Designing a minibinder for an HTH merR-type domain-containing protein

Target sequence: MNLTIGKLAKSCNINVETIRYYQRIGLMRIPESTQSYRYYHQQDLETLSFIQKAKDAGLQLNEIKELLTLNLEDRVEVRHVIEQRLNKIDERIQELQGLKLRLSTWLDECKTTENECCPILMELKQQATTST

Starting binder: DEEEYELYVEVEQELKLPEEVSEEEIDEIVLEHLKRMPQFRGREVSIDEIDLDEEEGRADVFFDVDKKERLLRFKVIRQ

Co-folded model of the target and the binder:
């Protein structure tokens, strides 16, 4: 199988720019060539599929790069990557829950007060005078 | 996060190729074409990758101008 970069991109339904970006950051190989024509093989399609699946699973590109260096028997190393990702996800969940609570409180204030001024906009436009 | 990538795509250009040419000959034709373009004249131009699509009559040329990556898409005209 000999694909050009355009055919590879089409096969995976992504932009050529994405493949070139992955090559630039070391996620995908740059095929060797004596001329300007580069041909991509089954392994390149498999690598790109791996990257897309890992992204869909919520992994970040630096984590995906680490996983690409591992083999099926590297269970401890893989678990470490996943555990670190899960910790980051838990942190983000806590942040989002805090954001949700803040917005819910503002919205509730807006709904329960009879005020000509929007309390949400008042809070956002308020100059930072700091209350500790 | 992955938006530090810049790929410049300009107006479609015509590229005239003989009916039968080798990849090396196409490389030379493309390089000479790029060097003759006013915006690249006198600058360091080198070809990185060519994606020639015979079915679509198109050539995508990835090249560097003064070490900055560029992309031009050519409409291929056979002579």
């Amino acid at each position: 199988m000999n694909l050009t970069i355009g055919k590879l991109a089409k096969s995976c339904n992504i932009n050529v720019e994405t493949i070139r970006y992955y090559q630039r950051i070391g996620l995908m190989r740059i095929p060797e060539s004596t001329q300007s024509y580069r041909y991509y093989h089954q392994q390149d399609l498999e690598t790109l599929s791996f990257i897309q699946k890992a992204k869909d699973a919520g992994l970040q590109l630096n984590e995906i790069k680490e996983l690409l260096t591992l083999n099926l028997e590297d269970r401890v190393e893989v678990r470490h990557v996943i555990e670190q990702r899960l910790n980051k996800i838990d942190e983000r969940i806590q942040e989002l829950q805090g954001l949700k609570l803040r917005l819910s409180t503002w919205l509730d204030e807006c709904k329960t007060t009879e005020n000509e001024c929007c309390p949400i906009l008042m809070e956002l436009k308020q100059q930072a005078t700091t209350s500790t | 996060d992955e938006e530090e990538y810049e790929l410049y795509v300009e107006v479609e250009q015509e590229l005239k190729l003989p009916e039968e040419v080798s990849e090396e000959e196409i490389d030379e034709i493309v390089l000479e074409h790029l060097k003759r373009m006013p915006q690249f004249r006198g600058r360091e131009v080198s070809i990185d990758e060519i994606d020639l699509d015979e079915e679509e009559g198109r050539a995508d040329v990835f090249f560097d101008v003064d070490k900055k990556e560029r992309l031009l898409r050519f409409k291929v005209i056979r002579q």

All structures and outcomes here are computed predictions, with no binding measurements behind them.

1. What does E49A/D51H do to the binder's second strand? Predicted affinity is far lower, and the starting design remains the reference. Originally, Glu49 forms salt bridges with the target's Arg20 and Arg38 and a hydrogen bond with Tyr40, while Asp51 hydrogen-bonds to the target's Thr4 and Gly6 backbone. The variant cannot be placed reliably on the target, suggesting that one or both acids anchor the complex.

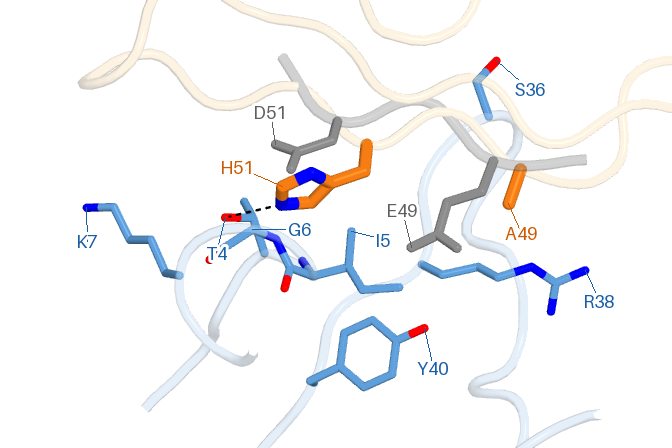
E49A/D51H near target Thr4, Gly6, Arg38 and Tyr40, with old side chains gray, new ones orange and target residues blue. In every panel, a dashed line is a polar contact in that particular model; the description keeps to bonds found in a majority of the models.

2. How does I47V/D60Q, in the second and third strands, compare? It is superior by the score and becomes the reference. Val47, like the isoleucine before it, only grazes the target's Ser36. Asp60 has no lasting contact, whereas Gln60 rests on the target's Val16, a nonpolar neighbor that may suit a longer, uncharged side chain. The binder's Leu71 and Arg73 also engage target Glu17, while its Tyr5 loses contact.

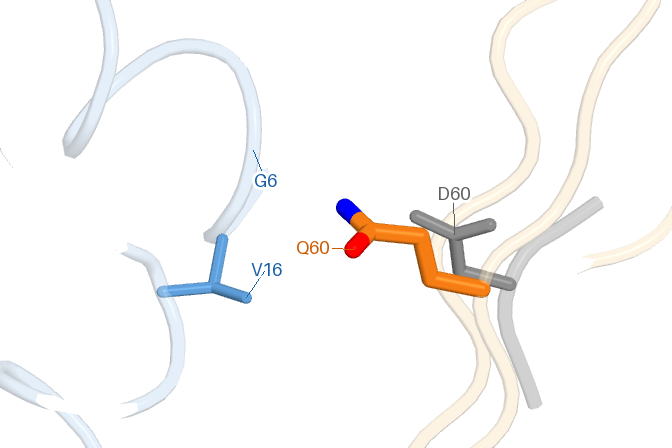
D60Q beside target Gly6 and Val16.

3. What follows from F62M/R73W, in the third and fourth strands? The result is a large predicted loss. The ring of Phe62 lies against the target's Ile5, Val16 and Arg20, but methionine reaches only Arg20. Trp73 gives up arginine's salt bridge to target Glu17 and finds no replacement. Either the reduced packing or the missing charge pair could be responsible.

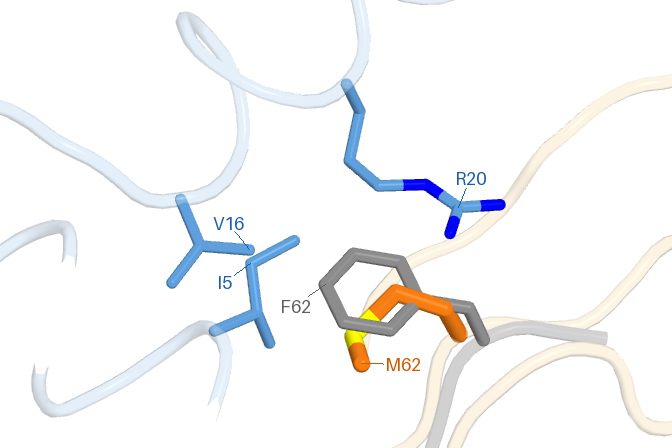
F62M with target Ile5, Val16 and Arg20.

4. What happens when E23Q/D27Q turns two acids in the binder's helix into amides? The design is predicted to bind more tightly and is the new reference. Gln23 preserves glutamate's packing on target Tyr37 and hydrogen bond to Tyr39. Gln27 trades aspartate's hydrogen bonds to target Ser36 for packing on Gln35, and the binder's Val47 gains a backbone hydrogen bond to Ser36. These uncharged loop residues plausibly have little need for acidic partners.

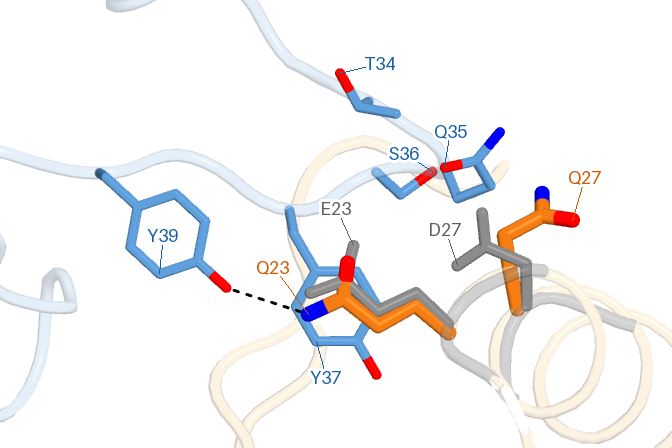
E23Q/D27Q along the target loop, including Gln35, Ser36, Tyr37 and Tyr39.

5. Does Y5F/E6M, in the binder's N-terminal loop, make a difference? Predicted affinity is about the same, so the reference stays. Tyr5, by now back against the target's Glu17 and Arg20, gives way to a phenylalanine that lies on Tyr21. Met6 reaches target Arg20, where Glu6 has no steady partner. The loop appears to exchange one set of contacts for a comparable one.

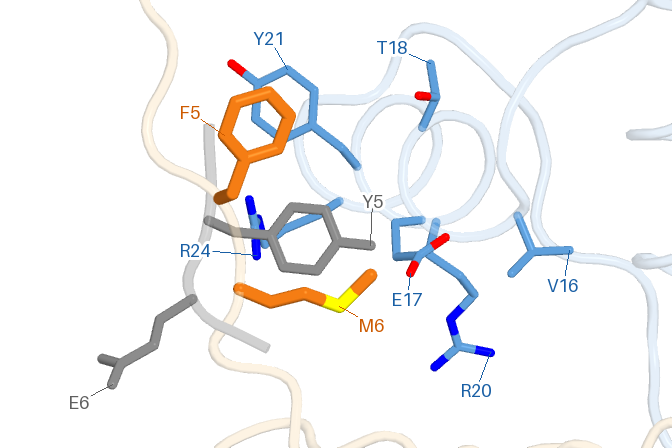
Y5F/E6M near target Glu17, Arg20 and Tyr21.

6. How does Y5Q/E69Y, in that loop and the fourth strand, fare? It is far inferior by the score. Gln5 loses tyrosine's packing on the target's Glu17 and Arg20, and Tyr69 offers Arg20 a hydrogen bond in place of a salt bridge. The binder's Glu49 also loses target Ile5 and Tyr40, and Gln60 leaves Val16. The disturbance is widespread and cannot be assigned to either mutation alone.

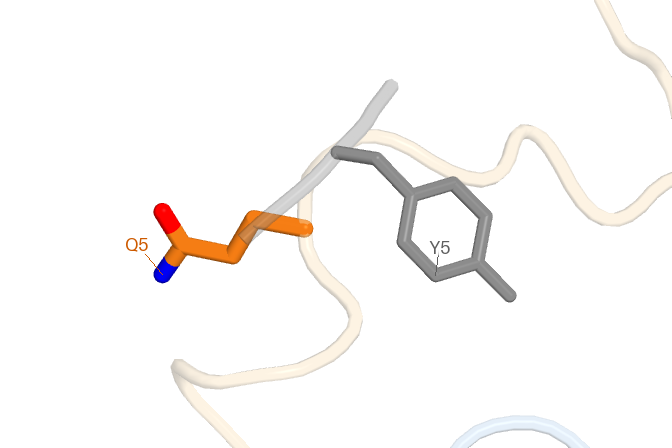
Y5Q, with the old binder laid onto the new pose and no target residue near enough to draw.

7. What comes of shortening two helix side chains with E24A/I26V? This is a predicted gain, and both mutations enter the reference. Ala24 still touches the target's Gln35, and Val26 settles against Tyr37, which Ile26 only brushes. The binder's Gln23 adds packing on Gln35, and its Asp53 forms a salt bridge with target Lys7. Smaller side chains may let the helix sit more snugly against the target loop.

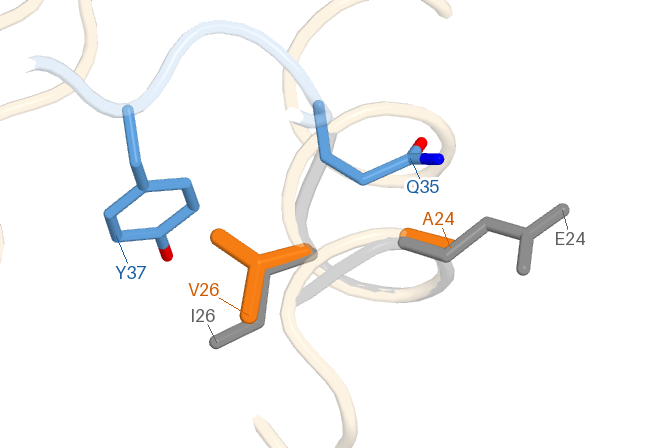
E24A/I26V beside target Gln35 and Tyr37.

8. Where does Y8K/Q27H, in the N-terminal loop and helix, leave the design? It is level with the reference by the score and is not kept. Neither tyrosine nor lysine at position 8 holds a target contact. In the current reference, Gln27 packs on target Gln35 and hydrogen-bonds to Ser36. His27 does both and also bonds to the Gln35 backbone, so its polar ring seems an adequate substitute for the amide.

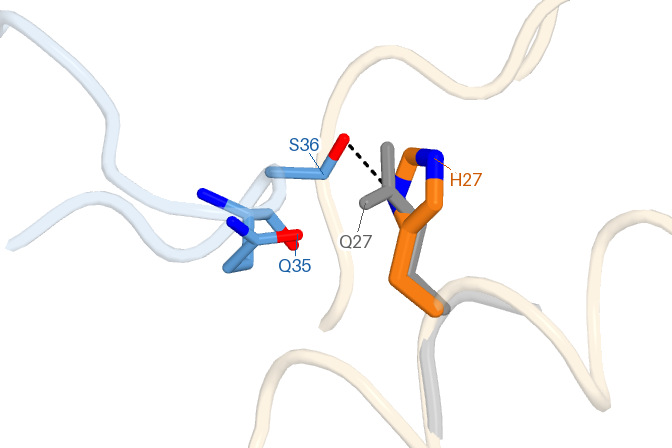
Q27H with target Gln35 and Ser36.

9. What about Q27Y/L71M, in the helix and fourth strand? This design is predicted to bind more weakly. Tyr27 packs on the target's Gln35 and Ser36 but lacks glutamine's hydrogen bond to Ser36. Met71 scarcely reaches target Glu17, on which leucine rests. The binder's Gln60 and Phe62 also lose target Val16 and Ile5, respectively, so loosening at several places may explain the result.

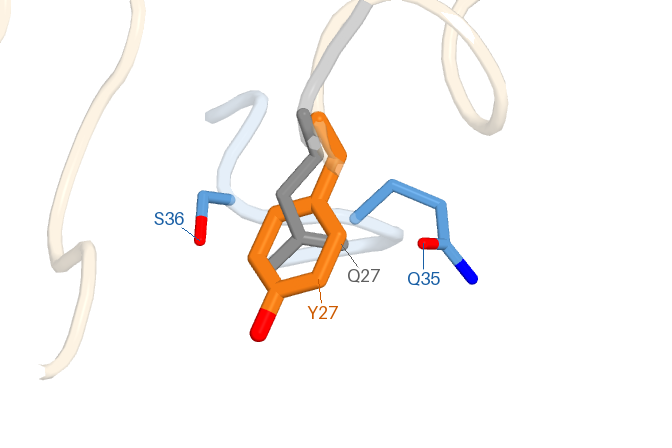
Q27Y with target Gln35 and Ser36.

10. How does the binder's N-terminus respond to D1G/E4P? Predicted affinity is essentially unchanged, and the reference stands. Asp1 skims the target's Arg24 and Glu4 forms a salt bridge with it, while neither replacement keeps a steady contact. The bridge from binder Asp53 to target Lys7 also disappears. These charge pairs seem to contribute little, perhaps because water competes well for them.

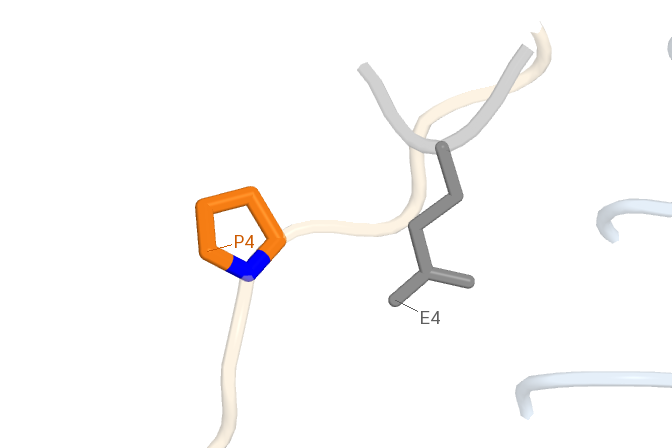
D1G/E4P at position 4 only, with the old binder laid onto the new pose and no target residue near enough to draw.

11. What is the effect of Y8R/F62M? There is no clear predicted gain or loss, and neither mutation is retained. Position 8 again stays clear of the target. Met62 loses phenylalanine's contacts with target Ile5 and Val16, but binder Leu71 now reaches Val16, possibly compensating. Methionine can therefore be tolerated here, which points toward R73W in design 3, although the background sequences differ.

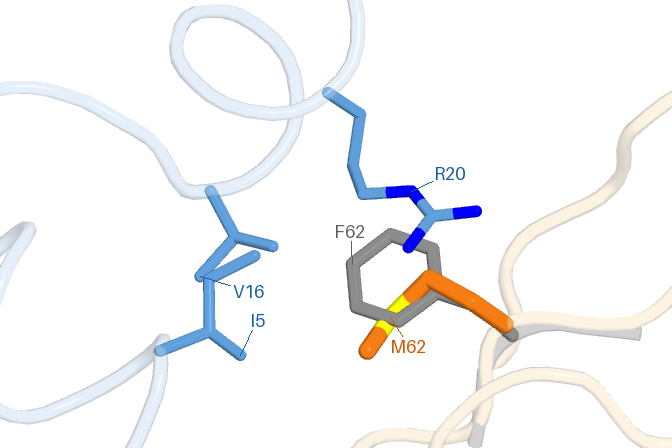
F62M beside target Ile5, Val16 and Arg20.

12. How does L52K/R73Q, in the second and fourth strands, perform? Predicted affinity is lower. Position 52 makes only glancing contact with target Tyr37, whether leucine or lysine. Neutral Gln73 loses the salt bridge to target Glu17. Both replacements of Arg73 thus accompany a predicted loss, suggesting that its positive charge matters, though neither is tested alone.

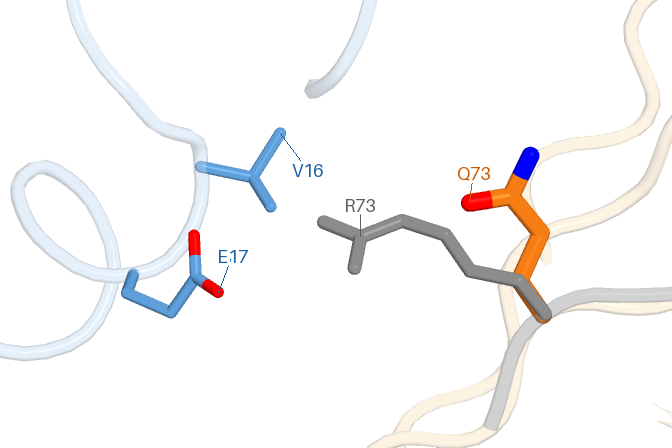
R73Q near target Val16 and Glu17.

13. What does I50V/D51L do in the second strand? The design is predicted to bind far more weakly. In the reference, Ile50 pairs backbone to backbone with target Ser36 and packs on Tyr37. The variant has no dependable bound position. Valine could in principle keep that pairing, but leucine cannot make Asp51's side-chain hydrogen bonds at target Thr4 and Gly6. Together with design 1, this implicates Asp51.

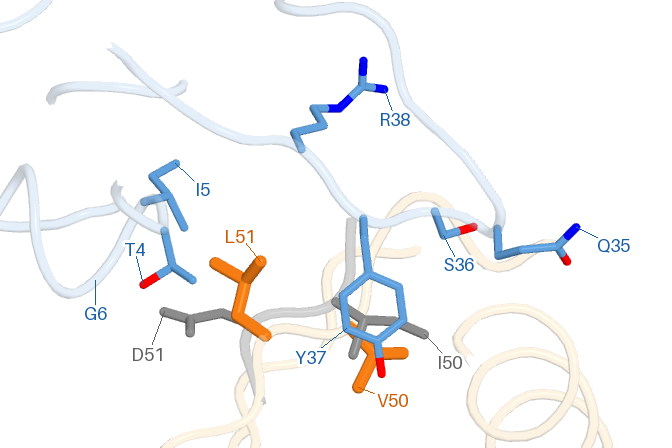
I50V/D51L laid onto the earlier design's pose, near target Thr4, Gly6, Ser36 and Tyr37.

14. What if V26I/Q60D restores two starting residues? The variant is far inferior by the score. Ile26 withdraws to the fringe of target Tyr37, Asp60 loses target Val16, and the binder's Gln27 lets go of Ser36. This supports the value of Val26, Gln60 or both in designs 7 and 2, without separating their contributions.

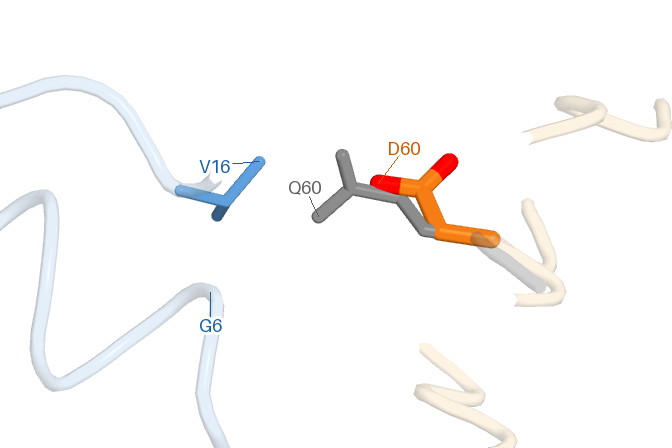
Q60D beside target Gly6 and Val16.

15. How does F62Q/E69P, in the third and fourth strands, turn out? It gives a large predicted loss. Gln62 keeps target Arg20 but loses Ile5 and Val16, while Pro69 gives up salt bridges to target Arg20 and Arg24. Proline may also distort the strand. Since Met62 sheds the same contacts harmlessly in design 11, glutamine's polarity or the loss of Glu69 is the likelier cause.

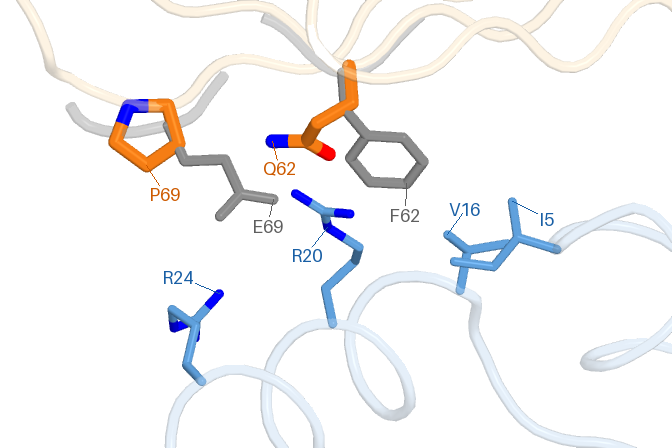
F62Q/E69P with target Ile5, Val16, Arg20 and Arg24.

16. What results from D48S/E49D in the second strand? Predicted affinity is lower, leaving the reference in place. Asp48 and Glu49 each form salt bridges with the target's Arg20 and Arg38. Ser48 makes only backbone hydrogen bonds, and Asp49 still touches Arg38 but loses its salt bridges and its contacts with target Ile5 and Tyr40. Because aspartate keeps the charge, reach probably matters at position 49.

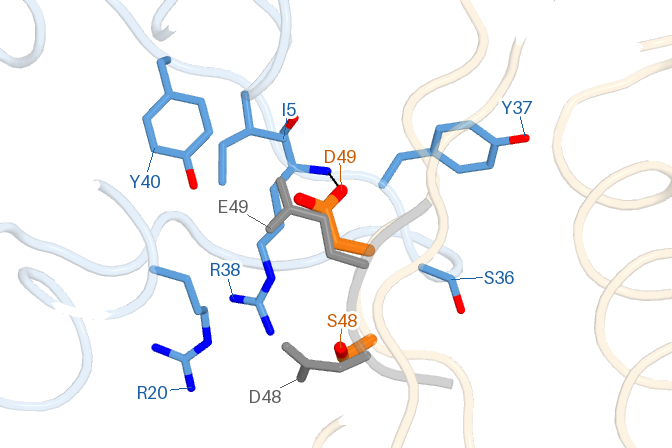
D48S/E49D near target Ile5, Arg20, Arg38 and Tyr40.

Design 7 is the best overall, carrying E23Q/E24A/I26V/D27Q/I47V/D60Q. Its predicted affinity is far higher than the starting binder's, and its interface is modelled with confidence.

Final binder: DEEEYELYVEVEQELKLPEEVSQAEVQEIVLEHLKRMPQFRGREVSVDEIDLDEEEGRAQVFFDVDKKERLLRFKVIRQ

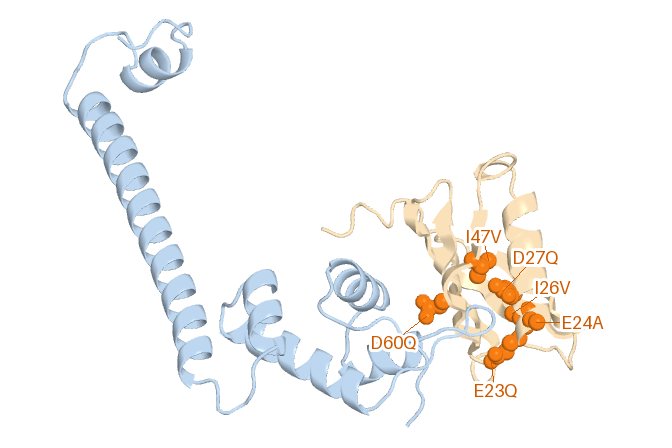
The final complex, with the target pale blue, the binder pale orange and side chains that differ from the start as orange spheres.

What does this target want from a binder? Since mutations come in pairs, individual roles remain inferences. The predictions favor an acidic second strand, with Asp48 and the longer Glu49 facing target Arg20 and Arg38, Ile50 paired with target Ser36, and Asp51 at target Thr4 and Gly6. They also favor charge partners on the fourth strand: Glu69 for target Arg20 and Arg24, and Arg73 for target Glu17.

Around the target's Ile5 and Val16, the predictions prefer uncharged packing from Gln60 and a nonpolar residue at 62. Against the target loop from Gln35 to Tyr39, they favor small helix residues at 24 and 26, glutamine at 23, and glutamine or histidine at 27. Binder positions 1, 4, 6 and 8 appear tolerant, and either tyrosine or phenylalanine serves at 5. The changes to avoid are removing or shortening the second strand's acids, replacing Glu69 or Arg73 with neutral residues, and returning aspartate to position 60.